Scientist: What is the target, and where does the binder sit?

Colleague: It is a putative pre-16S rRNA nuclease from Pseudomonadota. An 84-residue helical minibinder lies across its strands and neighbouring helices. Every structure, gain, loss and tie here is a computational estimate, not a measurement.

Scientist: The target reads: MYEKITRVLGFDYGKKRIGIATGQTITNTASPCTTLVQVDGNPDWKAIGDEIQQWGPQALIVGMPYHTDTSENKMTATTRQFAYELEKRFNLPVLEVNETLSSDEAEEILKSRIKINQQNKHEIDRMAAAIIVQRWLDLQIQSST

The starting binder, our first baseline, reads: SEEELLRRLLEKKPRIPPEYRFFSGFLIQIAYAASIGEPERFPGDMKREELERDLEALREILGPEVFEAARRLAFKTFERAQSQ

Here is the predicted structure of the unmutated complex.
Amino acid sequence: MYEKITRVLGFDYGKKRIGIATGQTITNTASPCTTLVQVDGNPDWKAIGDEIQQWGPQALIVGMPYHTDTSENKMTATTRQFAYELEKRFNLPVLEVNETLSSDEAEEILKSRIKINQQNKHEIDRMAAAIIVQRWLDLQIQSST
Amino acid sequence: SEEELLRRLLEKKPRIPPEYRFFSGFLIQIAYAASIGEPERFPGDMKREELERDLEALREILGPEVFEAARRLAFKTFERAQSQ
């Protein structure tokens, strides 16, 4: 199954920004791509479509913000609606991955290399998306043993 | 040639330490695309200093010959993206 999916695009959905990352199953790599800005919580569906067209993914990965007790909250419901809209608009499989602590991990990785400020917060978002994609990739390796 | 060196990189399956794996991904993705004749794609709004920083992190991992090939390919792809 996973060998039929060679390229993916991953999403770190947030209120203000959406981080986007690329993934390749053949190389088992994820890479930060870009960060899109939202207006009043509304995704820029044209910009998202442009990225999907540019990268040609066969599946989309969405990080899902679960609490430690896995209870749903307002952000989880909003993220599920985003995933639904992705599938509806682009007719691609949308796969969910637990994004618990992905932003903290992204920030920790970036702090070793840069001083985080208001001008580069978008790097956290796209790195979090890369972590989300890599989590999905890692699950595929474990299942193929 | 650059293509030959990139094939050697892919065949060696470099062991990238976990702390660098997210900074190296696009280079490996670009190298794979080049190796099979597919369009090379570059992450959208990456700045030159970010690219240079990420490349330098790989210098000792790749060795001088492969590093220079990767660097040339990365900057060629970066300059192409800037002209669009």
């Amino acid at each position: 199954m996973y060998e039929k999916i060679t390229r993916v695009l991953g999403f770190d959905y947030g209120k203000k920004r959406i981080g986007i990352a690329t993934g390749q199953t053949i190389t088992n790599t994820a890479s930060p791509c870009t960060t899109l800005v939202q207006v009043d919580g509304n995704p820029d569906w044209k910009a998202i479509g442009d990225e999907i067209q540019q990268w040609g993914p066969q599946a989309l990965i969405v990080g899902m913000p679960y609490h430690t007790d896995t209870s749903e909250n307002k952000m989880t419901a909003t993220t599920r609606q985003f995933a639904y809209e992705l599938e509806k608009r682009f007719n691609l499989p949308v796969l969910e991955v637990n994004e618990t602590l992905s932003s903290d991990e992204a920030e920790e990785i970036l702090k070793s290399r840069i001083k985080i400020n208001q001008q580069n917060k978008h790097e956290i978002d796209r790195m979090a998306a890369a972590i989300i994609v890599q989590r999905w990739l890692d699950l595929q390796i474990q299942s193929s043993t | 040639s650059e293509e030959e060196l990139l094939r050697r990189l892919l065949e060696k399956k470099p062991r990238i330490p976990p702390e660098y794996r997210f900074f190296s991904g696009f280079l490996i993705q670009i190298a794979y695309a080049a190796s099979i004749g597919e369009p090379e794609r570059f992450p959208g709004d990456m700045k030159r200093e970010e690219l240079e920083r990420d490349l330098e992190a790989l210098r000792e991992i790749l060795g001088p010959e492969v590093f220079e090939a990767a660097r040339r390919l990365a900057f060629k792809t970066f300059e192409r993206a800037q002209s669009q």

Do the binder mutations R21→K, Y32→L and D45→Q hurt or help binding?

Colleague: They are predicted to hurt badly, leaving no reliable pose. In the baseline, R21 and D45 form salt bridges with target D138 and R126 respectively, while Y32 rests against target I26 and T27. Disturbing any of these could be responsible.

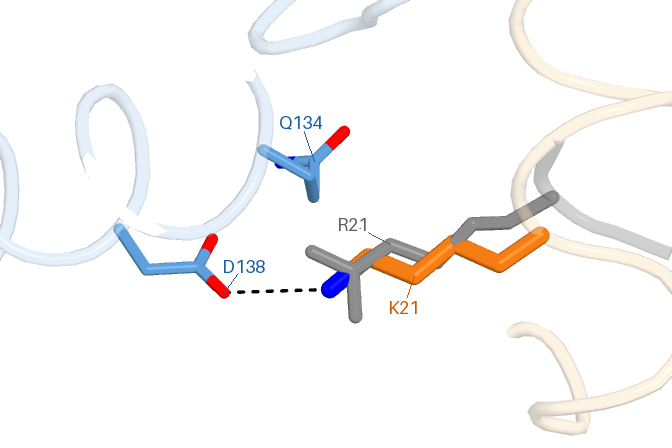
R21→K beside target Q134 and D138, with the old side chain gray, the new one orange and target residues blue. Here and below, any dashes link polar atoms that lie close in one sampled model; the text goes by what most predictions agree on, which may be fewer bonds.

Scientist: Does D45→N alone improve recognition?

Colleague: No, predicted recognition worsens sharply, and the binder's placement becomes uncertain. Asparagine keeps this loop residue's size but not its charge, suggesting that the salt bridge to target R126 matters.

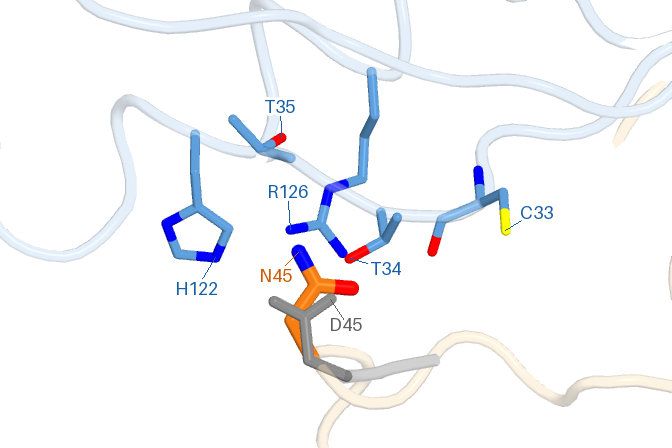
D45→N overlaid on the baseline pose, near target T34 and R126.

Scientist: Would I28→H, F42→G and A57→L raise or lower binding?

Colleague: Lower it greatly, by prediction, with no dependable pose. I28, in helix 2, presses against target T27 and T29, whereas the other two only graze the target. Polar histidine may suit that packing poorly, but its effect isn't isolated.

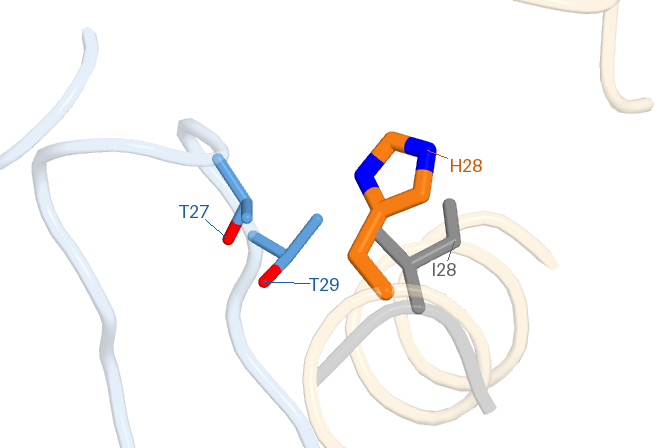
I28→H overlaid on the baseline pose, beside target T27 and T29.

Scientist: Do F22→I, F26→L and Q29→M hurt or help?

Colleague: They hurt predicted binding severely, and no clear pose emerges. F22 fills a largely hydrophobic patch around target I109, M127 and I131. F26's backbone hydrogen-bonds to target S31, and Q29 bonds to target T22 and T29. Losing aromatic bulk or glutamine's amide could undermine helix 2's fit.

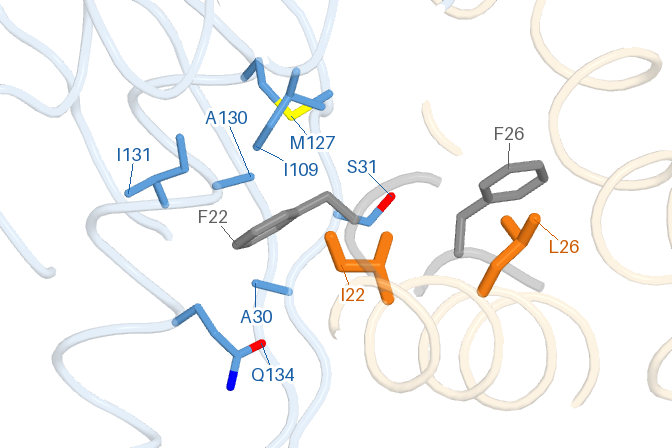
F22→I and F26→L overlaid on the baseline pose, near target S31, M127 and I131.

Scientist: Does Y32→H improve recognition?

Colleague: No, computed recognition worsens, and the pose is uncertain. Histidine's smaller, more polar ring probably covers target I26 and T27 less well than tyrosine's.

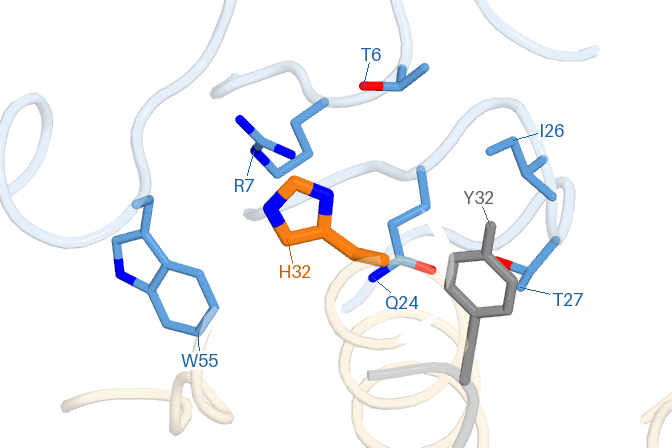
Y32→H overlaid on the baseline pose, near target I26 and T27.

Scientist: Would E50→H raise or lower binding?

Colleague: It is expected to lower it greatly, with no trustworthy placement. E50, in helix 3, lies near the similarly negative target E123, so removing its charge looks attractive. The contacts don't explain the loss.

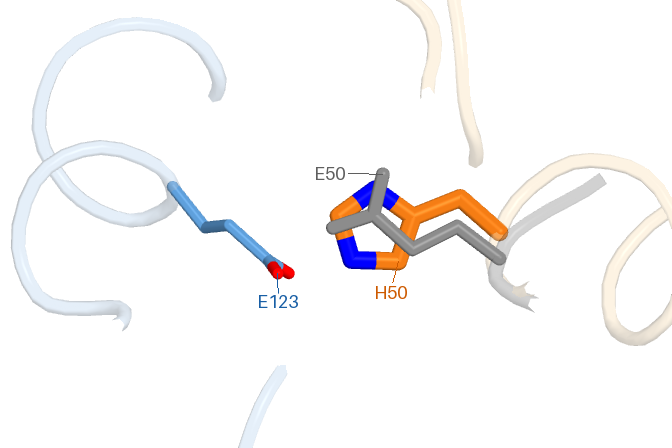
E50→H overlaid on the baseline pose, beside target E123.

Scientist: Say whether F22→V, F23→E and F42→I hurt or help.

Colleague: They hurt heavily in the prediction, leaving the pose unresolved. F22 and F23 both lie against target I109 and M127. Shrinking one and charging the other plausibly spoils that hydrophobic packing, though the loop mutation may contribute.

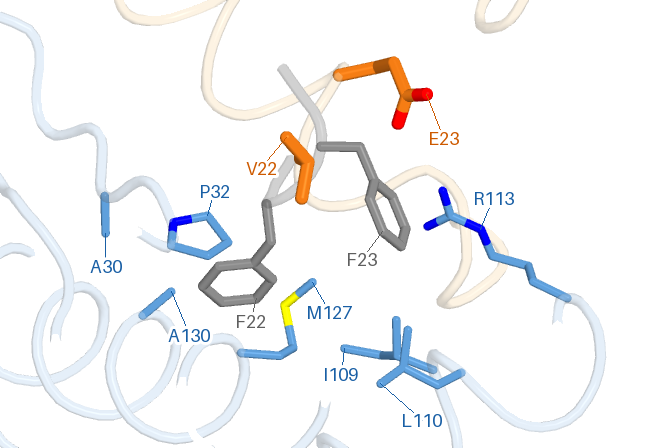
F22→V and F23→E near target I109, R113 and M127.

Scientist: Does S24→F improve recognition?

Colleague: Yes, predicted recognition improves greatly, and this candidate becomes the baseline. Neither residue at this helix 2 position steadily touches the target. Elsewhere, binder E19, R21 and F22 gain contacts with target R113, E105 and P32 respectively, while R21 and F23 lose some packing. Phenylalanine may act indirectly, by adjusting how the helix sits.

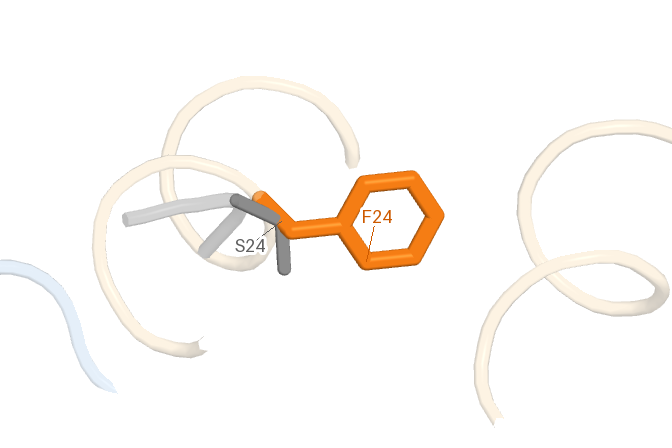
S24→F, with no target residue close enough to draw.

Scientist: Would G25→N, P43→Y and R53→Q raise or lower binding?

Colleague: Neither; predicted binding is about the same, so the baseline stays. Where glycine only brushed the target, N25 meets target T29 and hydrogen-bonds to the backbone of target A30. Position 43 remains peripheral, and Q53 removes a positive charge near target R113. These apparent gains bring no net benefit.

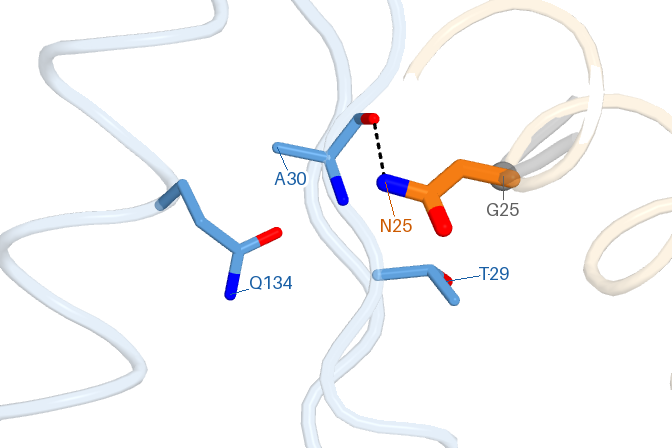
G25→N near target T29, A30 and Q134.

Scientist: Does I28→L hurt or help?

Colleague: Neither, as modelled, and it isn't kept. Leucine rests on target T27 and T29 just as isoleucine does, so either aliphatic shape seems adequate.

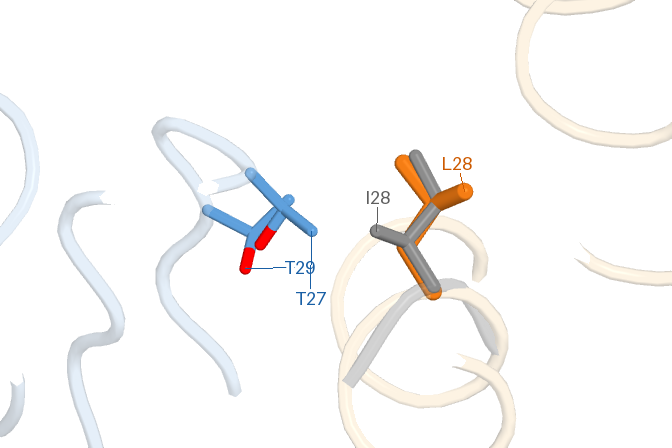
I28→L beside target T27 and T29.

Scientist: Do G25→A, Q29→A and D45→N improve recognition?

Colleague: No, predicted recognition falls steeply, with no credible pose. Alanine cannot make Q29's side-chain hydrogen bonds to target T22 and T29. However, D45→N was damaging alone earlier, so neither alanine can be blamed with certainty.

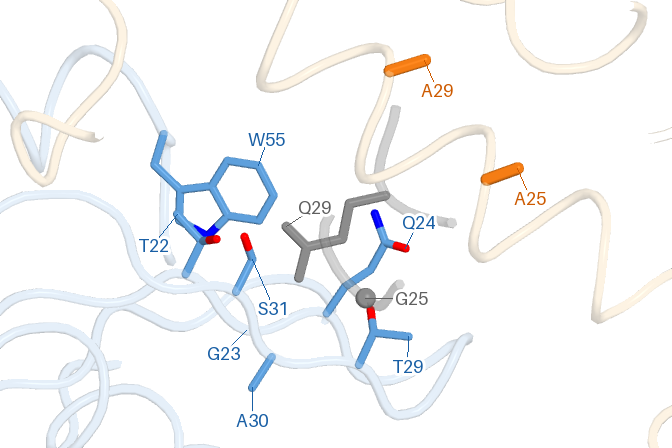
Q29→A and G25→A overlaid on the baseline pose, near target T22, T29 and A30.

Scientist: Would K13→H, Y20→I and Q29→L raise or lower binding?

Colleague: Lower it greatly, the prediction says, and placement is unreliable. In the baseline, K13 bonds to the backbone of target N28, and Y20 leans on target R113. Leucine roughly matches Q29's size but lacks its amide, again hinting that those hydrogen bonds matter.

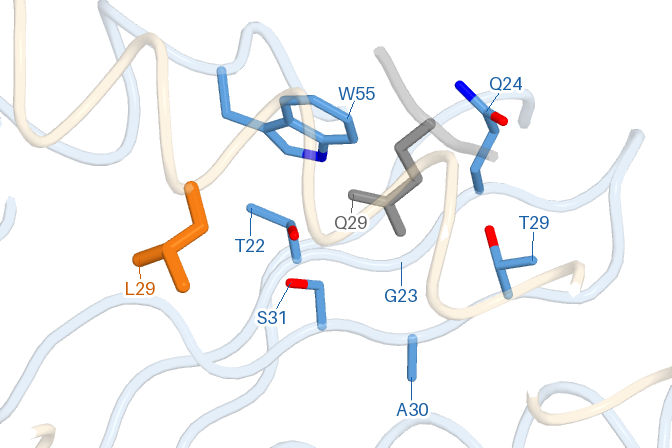
Q29→L overlaid on the baseline pose, near target T22, Q24 and T29.

Scientist: Do I36→T, F42→A and D54→E hurt or help?

Colleague: They help predicted binding, and all three enter the baseline. The longer E54 keeps the salt bridge to target R113, T36 makes no steady contact, and A42 grazes target C33. Binder P39 now meets target R7, and binder R41 meets target T22 and C33. The loop may settle closer, but no single mutation earns the credit.

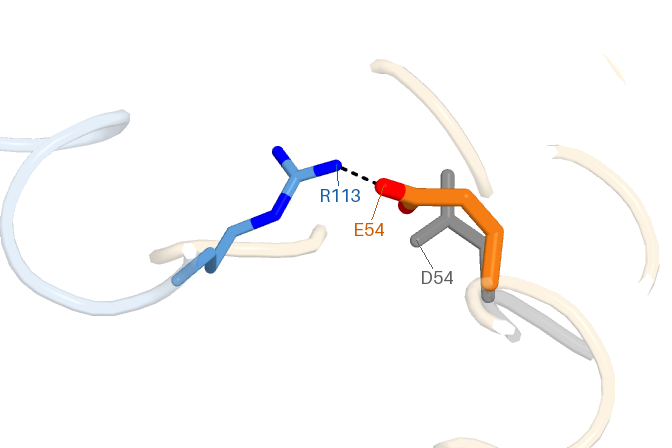
D54→E beside target R113.

Scientist: Does K12→L improve recognition?

Colleague: No, modelled recognition worsens. Neither side chain at this helix 1 position steadily contacts the target. Binder R41 gains a hydrogen bond, but F22, Q29 and P39 lose contacts with target I109, the T22 backbone and R7 respectively, suggesting an indirect shift.

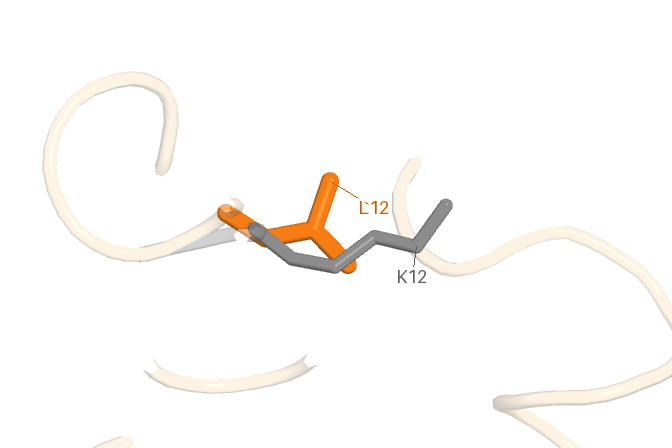
K12→L, with no target residue near enough to show.

Scientist: Would E40→K, F75→Y and Q82→E raise or lower binding?

Colleague: They are expected to lower it sharply. Loop position 40 only skims the target before and after, and positions 75 and 82, in helix 4, make no steady contact. Yet binder K13 loses its hydrogen bonds to the target backbone at T27 and N28, as does Q29 at target T22. The damage appears indirect.

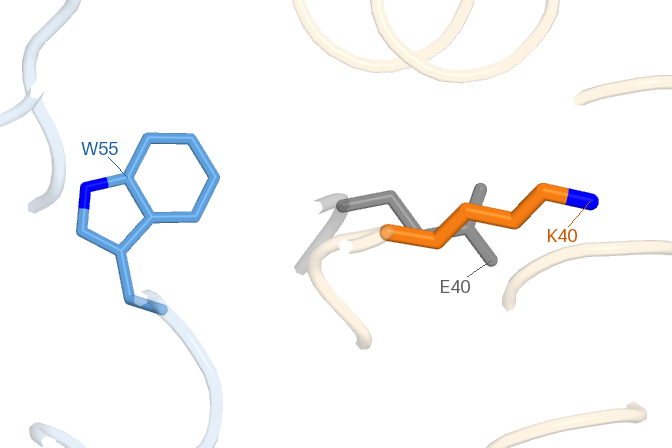
E40→K near target W55.

Scientist: Do E40→K, T77→V and Q82→E hurt or help?

Colleague: They are predicted to help, making a new baseline. Position 77, also in helix 4, has no steady target contact either way. Binder Q29 gains packing against target W55, although E38 loses a salt bridge to target R7 and R41 loses packing on target C33. Since the previous candidate shares two mutations, the contrast suggests that F75→Y harms, T77→V helps, or both, perhaps through the binder's own fold.

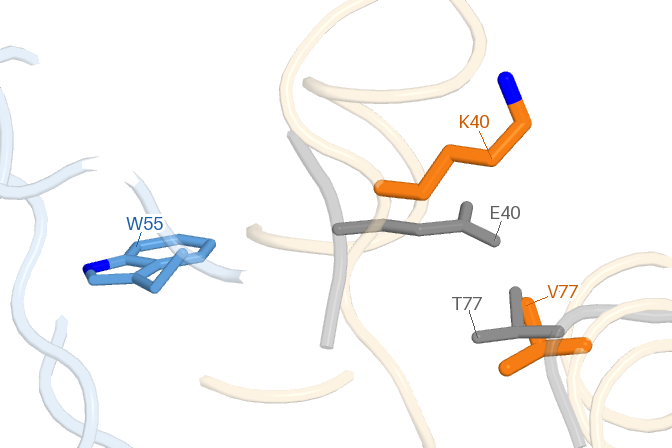
E40→K and T77→V, with target W55.

Scientist: Do F22→W, R41→S and R53→E improve recognition?

Colleague: No, computed recognition is far worse, without a convincing pose. Tryptophan may be too large for F22's hydrophobic patch, and serine too short for R41's hydrogen bonds to target T22, S31 and P32. R53 makes only glancing contact, but the three effects can't be separated.

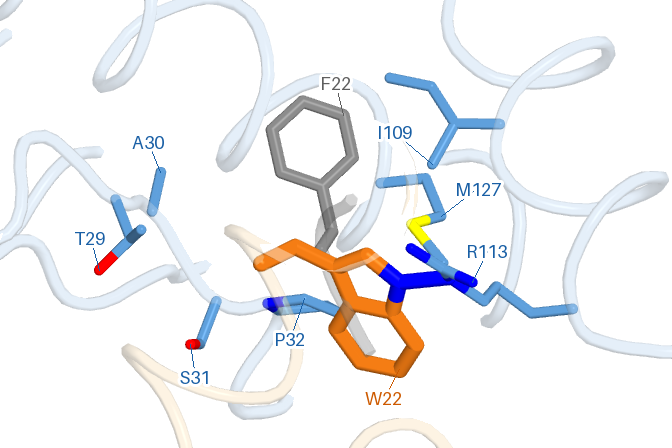
F22→W near target P32, I109 and M127.

Scientist: Which candidate is best overall?

Colleague: The one carrying S24→F, I36→T, E40→K, F42→A, D54→E, T77→V and Q82→E. It is predicted to bind far better than the start, with a confidently modelled interface.

Its sequence is: SEEELLRRLLEKKPRIPPEYRFFFGFLIQIAYAASTGEPKRAPGDMKREELERELEALREILGPEVFEAARRLAFKVFERAESQ

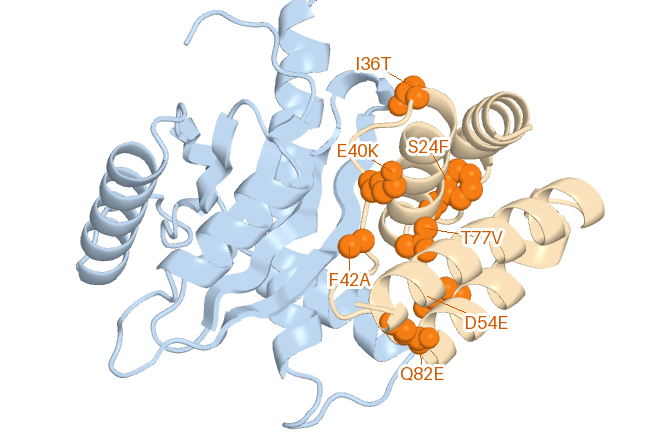
The final complex, with the target pale blue, the binder pale orange and side chains that differ from the start as orange spheres.

Scientist: So what does this target want from a binder?

Colleague: In helix 2, the predictions favor phenylalanine at 22 against target I109, M127 and I131, isoleucine or leucine at 28, glutamine at 29 bonding to target T22 and T29, and tyrosine at 32 over target I26 and T27. They also favor aspartate at 45 for target R126 and an acidic residue at 54 for target R113, with binder K13 and R41 supplying hydrogen bonds. Single mutations support the choices at 32 and 45, while those at 22 and 29 rest on contacts and combined mutations.

Away from direct contact, the predictions favor phenylalanine at 24 and keeping K12. They disfavor neutralizing D45, placing histidine at 32 or 50 and, less certainly, resizing F22 or removing Q29's amide.